The target was a DinB-like domain-containing protein from Bacillota.

Target sequence: MSTRKEILLTQLRACQNQDGWFAPLSIVLRGLTAEQAAKRGGQSENSIIGIVHHLVFWNERYLQKFKQGFVSPLGISNAKTFKNIDSDEITEDWNNLRQRLDNVFAQWEEAISNCDEAKLDSRISPKSDEFWWSALAHLAIHNAYHIGQIVYIRKEQGLWKTWGNIG

Starting minibinder sequence: SDEELARFISLALDFDVAAVKYARYEEFGGSPEAMAALRRRKEALEVLIVPLGQKIRRETGDPAIKQFVAENTEAVVNNMSQ

Predicted complex (target, then binder):
Amino acid sequence: MSTRKEILLTQLRACQNQDGWFAPLSIVLRGLTAEQAAKRGGQSENSIIGIVHHLVFWNERYLQKFKQGFVSPLGISNAKTFKNIDSDEITEDWNNLRQRLDNVFAQWEEAISNCDEAKLDSRISPKSDEFWWSALAHLAIHNAYHIGQIVYIRKEQGLWKTWGNIG
Amino acid sequence: SDEELARFISLALDFDVAAVKYARYEEFGGSPEAMAALRRRKEALEVLIVPLGQKIRRETGDPAIKQFVAENTEAVVNNMSQ
Repeated sequence: MSTRKEILLTQLRACQNQDGWFAPLSIVLRGLTAEQAAKRGGQSENSIIGIVHHLVFWNERYLQKFKQGFVSPLGISNAKTFKNIDSDEITEDWNNLRQRLDNVFAQWEEAISNCDEAKLDSRISPKSDEFWWSALAHLAIHNAYHIGQIVYIRKEQGLWKTWGNIG
Repeated sequence: SDEELARFISLALDFDVAAVKYARYEEFGGSPEAMAALRRRKEALEVLIVPLGQKIRRETGDPAIKQFVAENTEAVVNNMSQ
């Protein structure tokens, strides 16, 4: 496995489920009821559910493009990707959303582990000046950015453990 | 034709790159000049995509191609109407 793949996989795992410099998604979402995750903090902010939808949206979208070479043009505004859950079955929908998040990260681990080096050196679209190695690095940063937001929301709600998660 | 469909797909991918960059500037902030340039690029691509999509839809006998082109053209139009 190349050093580039090792770096990308390290970043992916740090965000998903491996303890490191900050708590991964498996920790920051642990123990949240659907009602807690749907709650909006202060000034017109996104809920944790909204942020998780946003992460799933971008990770699934990039994964499809990586594996299949095509994704439908973005047809909605970025703001609409932060969808909350407003249904009578909010607990089931929240559990399903977390399962989608876990699934897309597992698929990313497989896709990066098994891809050829030539894939990482290929462009993300025919005339883009961006290559897949760079796009994947930015996706990892984007995941970490929003994990930090989730921690902040949990702290605002008084739902963040301080005894083991001071990282 | 196969060449026209390949060109449609290429243009749609280029549109998406610009649209995604624009969405990132919306979320994290970007200069008005950079956002205006991205909007102009999206407009230039839309001008090419929509007529080509309409032509392919009129000429293809394949229902799957017709649906694919219609859906991806609509996504471009919806993005630009935001």

All structures and effects on binding described here were predicted by computer, and none was measured.

## Variant 1: A75P and N78S

Swapping A75P and N78S together in the binder's third helix gave a better predicted binder than the starting design. Pro75 lay against target Pro73, as alanine had, while Ser78, like the asparagine before it, only grazed target Gly75. Binder Phe28 lost its contact with target His142. These contacts did not explain the gain, but both swaps were kept, making this variant the reference.

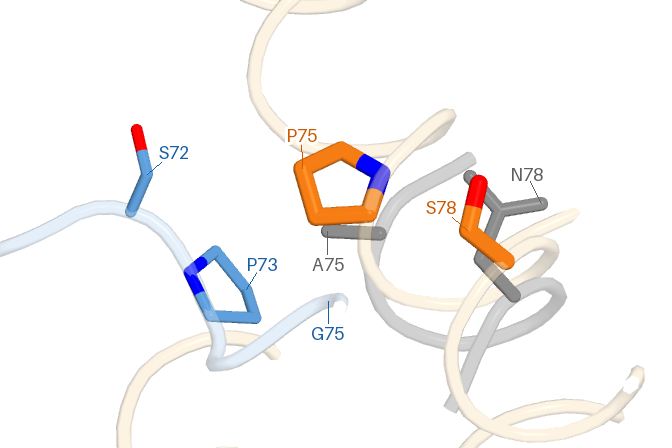
A75P and N78S near target Ser72, Pro73 and Gly75, with old side chains gray, new ones orange and target residues blue. Dashes in these pictures mark polar contacts in a single prediction; only those that persist from model to model count as bonds in the text.

## Variant 2: R24P

The predicted effect of R24P, in the binder's first helix, was strongly negative. Arg24 had only brushed target His142, yet the variant could not be placed reliably on the target. Proline lacks a backbone amide hydrogen and probably disrupted this helix, which supplied most of the interface.

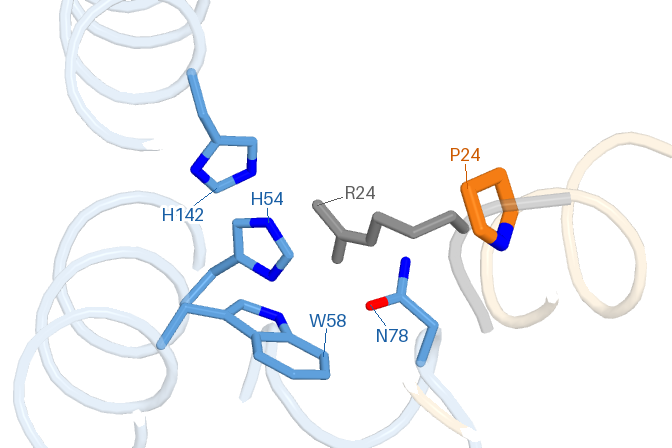
R24P laid onto the reference pose, near target His54, Trp58, Asn78 and His142.

## Variant 3: R24Y and E27Q

Combining R24Y with E27Q in the first helix produced a far poorer predicted binder. Binder Glu27 had hydrogen-bonded to target Asn78 and His146 and rested against Phe82, but the variant's binding position was uncertain. Removing the carboxylate or introducing a bulky ring at position 24 could each have been responsible.

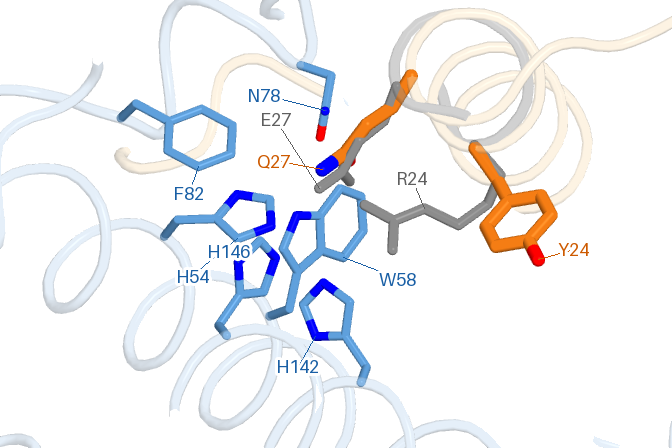
R24Y and E27Q laid onto the reference pose, near target His54, Trp58, Asn78, Phe82, His142 and His146.

## Variant 4: A12V and D16N

With A12V and D16N, the design came out far behind in the prediction. Earlier in the same helix, binder Ala12 had touched target Phe70, while Asp16 had formed a salt bridge with Arg61 and a hydrogen bond to the Leu74 backbone. No dependable complex emerged. Neutral asparagine cannot form that salt bridge, a plausible cause, although valine's effect was not separated.

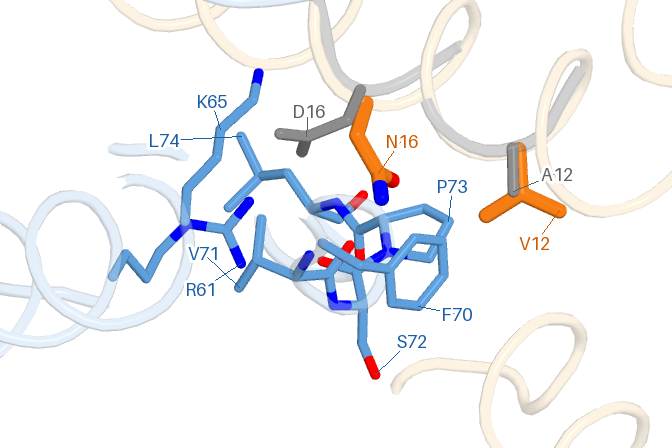
A12V and D16N laid onto the reference pose, near target Arg61, Phe70, Pro73 and Leu74.

## Variant 5: V20Y and A23V

The swaps V20Y and A23V were expected to reduce affinity sharply. Binder Val20 and Ala23, a helical turn apart, had both leaned on target Trp58, with Ala23 also reaching Asn78. The variant found no convincing fit, perhaps because one or both larger side chains crowded the tryptophan.

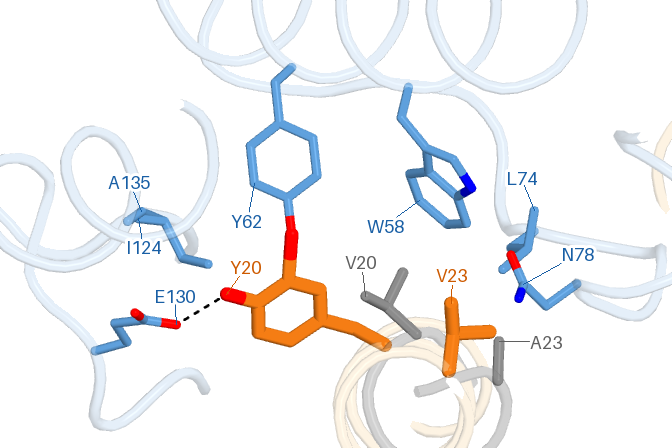
V20Y and A23V near target Trp58, Tyr62, Leu74 and Asn78.

## Variant 6: I9F

I9F, early in the first helix, made a much poorer predicted binder. Phe9 met target Phe70 as isoleucine had, but contacts shifted elsewhere. Binder Ala12 left Phe70, Lys21 lost its salt bridge to target Asp129, and Glu27 lost its hydrogen bond to target Asn78. New polar contacts with target Tyr62, Lys65 and Lys127 apparently did not compensate. The larger ring may have displaced the helix.

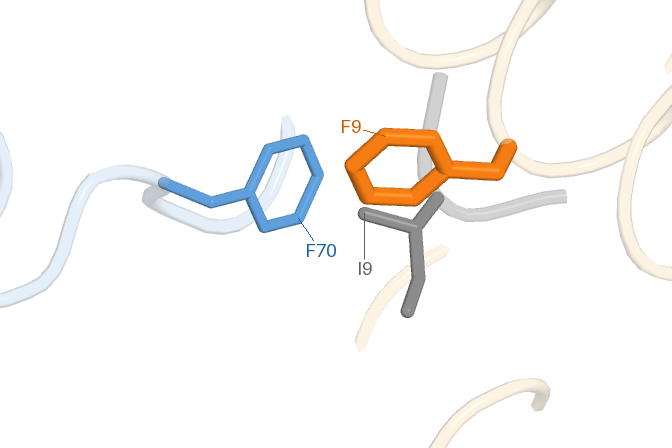
I9F beside target Phe70.

## Variant 7: F28H

F28H had a large negative predicted effect. Binder Phe28, at the far end of the first helix, had packed against target Tyr145, whereas the histidine variant had no well-defined placement. This suggested that a smaller, more polar ring could not replace phenylalanine's hydrophobic surface.

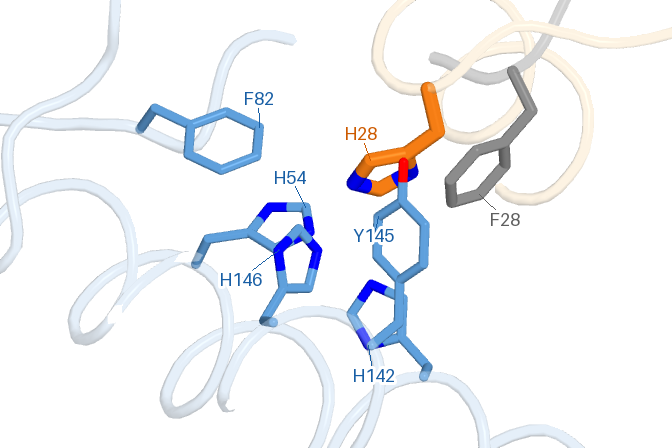
F28H near target His54, Phe82, His142, Tyr145 and His146.

## Variant 8: A23T and F28L

The pair A23T and F28L also fell far behind in the prediction. The former contacts, binder Ala23 with target Trp58 and Asn78 and binder Phe28 with target Tyr145, gave way to an uncertain complex. Threonine branches near the backbone, as valine does, and leucine lacks a flat aromatic face, so either could have spoiled the fit. Variant 1 remained the reference.

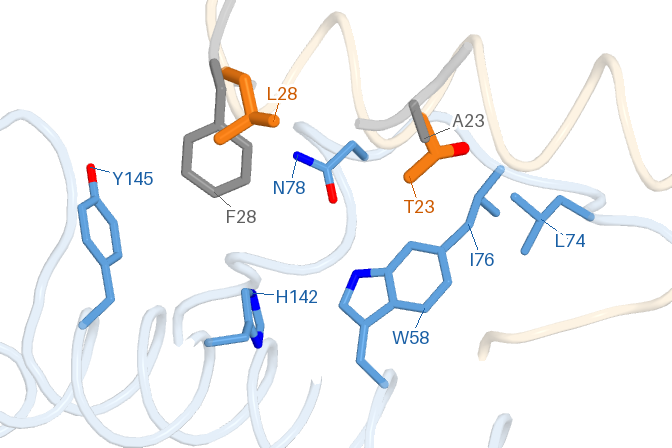
A23T and F28L near target Trp58, Asn78, His142 and Tyr145.

## Variant 9: V17D

V17D was expected to enhance affinity. Binder Val17, midway along the first helix, had made only glancing contact with target Lys65, Ser125 and Ser128. Asp17 hydrogen-bonded to Ser128, and binder Arg24 gained a hydrogen bond to target Tyr62. A carboxylate evidently suited these polar surroundings better than a hydrophobic group, and the variant became the reference.

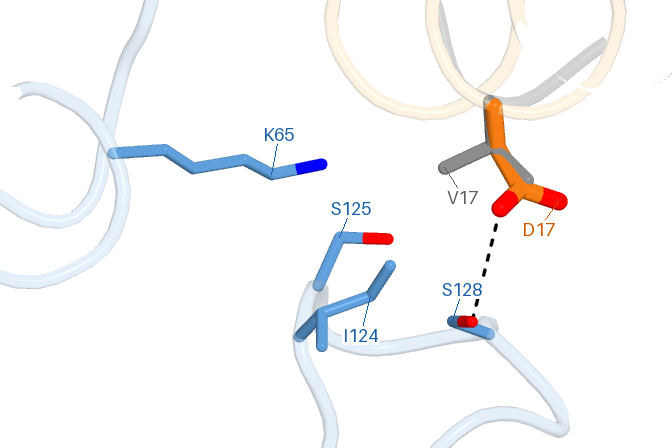
V17D near target Lys65, Ile124, Ser125 and Ser128.

## Variant 10: A12L and E27R

Together, A12L and E27R yielded a poorer predicted binder. Leu12 extended the binder's contact from target Phe70 to Pro73. Arg27 hydrogen-bonded to target His54, His142 and His146, where glutamate had bonded to His54 and His146 and packed against Asn78. Reversing the charge beside these histidines may have been costly despite the hydrogen bonds. Neither swap was retained.

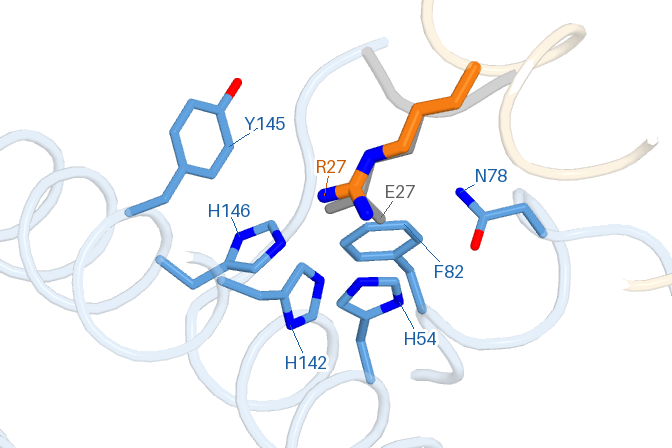
E27R near target His54, Asn78, His142 and His146.

## Variant 11: V20N

V20N left predicted binding essentially unchanged. Asn20 preserved the binder's contact with target Trp58 and added packing and a hydrogen bond with Tyr62. Meanwhile, binder Asp14 traded its salt bridge with target Lys127 for a bond to that residue's backbone. Gains and losses may have balanced, and the reference kept valine.

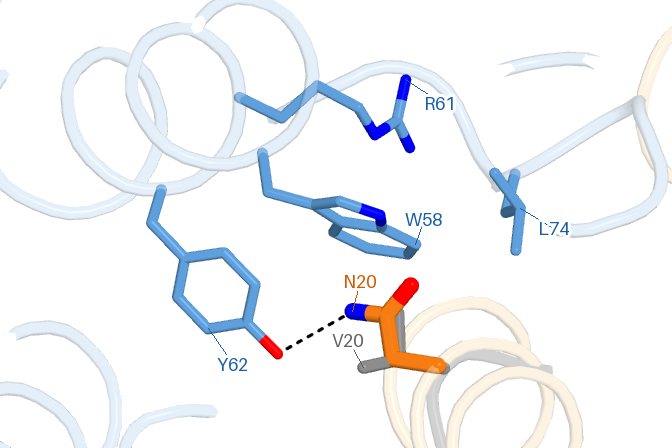
V20N near target Trp58, Arg61, Tyr62 and Leu74.

## Variant 12: A12L and L13Y

The variant carrying A12L and L13Y came out ahead in the prediction. Leu12 again spanned target Phe70 and Pro73. Binder Leu13 had touched Phe70, but Tyr13 also reached Gly69, Ser125 and Pro126 and hydrogen-bonded to the Gly69 backbone. Broader coverage of these two target loops probably outweighed the loss of binder Ile9's contact with Phe70 and binder Gln82's bond to Gly75. Both swaps entered the reference, their separate contributions unresolved.

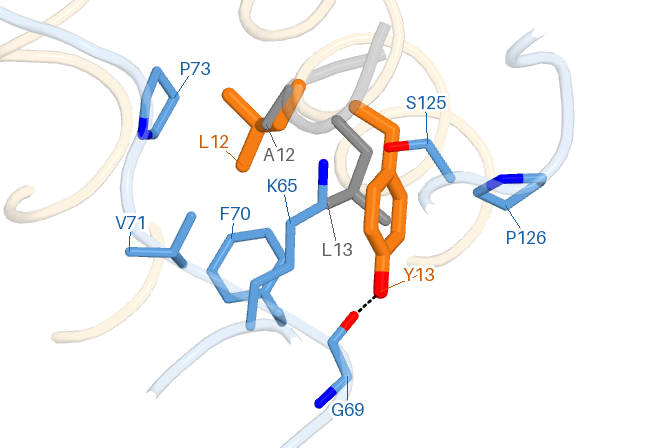
A12L and L13Y near target Gly69, Phe70, Pro73, Ser125 and Pro126.

## Variant 13: E71I and S78N

The predicted effect of E71I and S78N was neutral. These third-helix positions only skimmed target Ser72 and Gly75, respectively, both before and after, so they seemed peripheral. Restoring the binder's Asn78 without evident cost hinted that Pro75 had mattered more in variant 1. The reference stood.

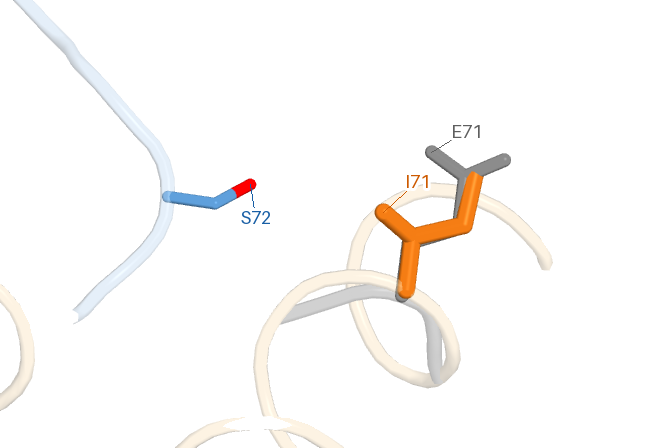
E71I beside target Ser72.

## Variant 14: V20A and E27F

Introducing V20A and E27F was expected to reduce affinity. Binder Ala20 no longer packed against target Trp58. Phe27 reached target Phe82 but gave up glutamate's hydrogen bonds to His54, His142 and His146, and binder Glu26 lost its hold on target Asn78. Lost packing, lost polar bonds or both could explain the decline, and the swaps were discarded.

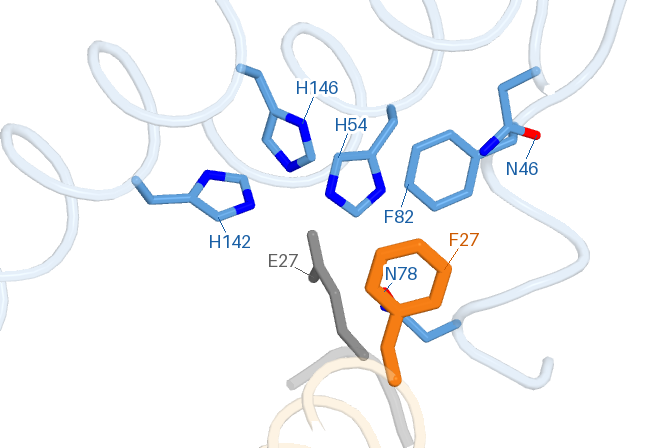
E27F near target His54, Asn78, Phe82, His142 and His146.

## Variant 15: Y13F

Y13F finished about level with the reference in the prediction. Binder Phe13 lacked the hydrogen bond to target Gly69 but still lay against Phe70, Ser125 and Pro126, and also touched Lys65. The ring therefore appeared to matter more than the hydroxyl. Tyrosine was retained.

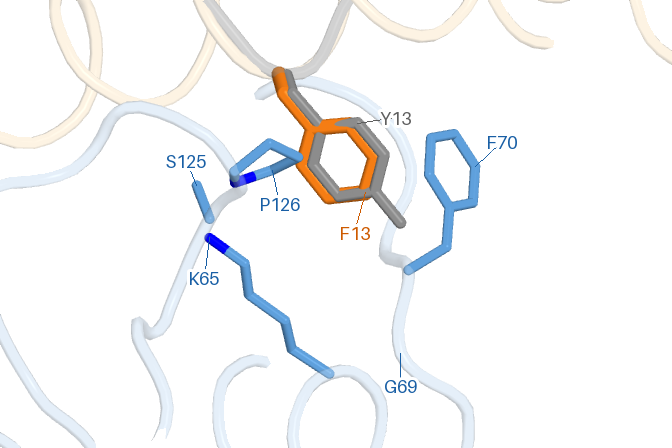
Y13F near target Lys65, Gly69, Phe70, Ser125 and Pro126.

## The resulting design

Variant 12 was the best overall and a far better predicted binder than the start, with a confidently modelled interface. It carried A12L, L13Y, V17D, A75P and N78S.

Final sequence: SDEELARFISLLYDFDDAAVKYARYEEFGGSPEAMAALRRRKEALEVLIVPLGQKIRRETGDPAIKQFVAENTEPVVSNMSQ

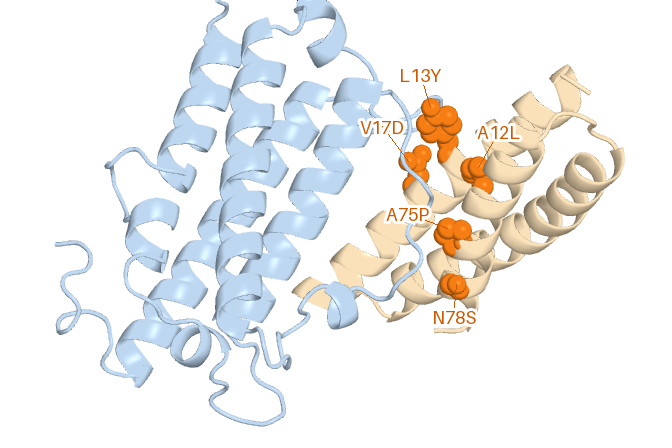
The final complex, with the target pale blue, the binder pale orange and side chains differing from the start as orange spheres.

## What the predictions favored

The binder's first helix carried most of the interface. Around target Phe70, Pro73 and Pro126, the predictions favored leucine at binder position 12 together with an aromatic ring at 13. The third helix supported this patch, with Pro75 against target Pro73.

Polar parts of the target favored acidic side chains. In the final model, binder Asp16 paired with target Arg61, Asp17 with Lys65 and Ser125, and Glu27 with His54, His142 and His146. Beside target Trp58, a modest side chain, valine or asparagine, suited binder position 20, with alanine at 23. Target Tyr145 favored phenylalanine at binder position 28.

The clearest swaps to avoid were phenylalanine at 9, proline at 24 and histidine at 28. Every variant that replaced Asp16, Ala23 or Glu27 was also a poorer predicted binder, although each carried a second swap, so the case for preserving those residues was less direct.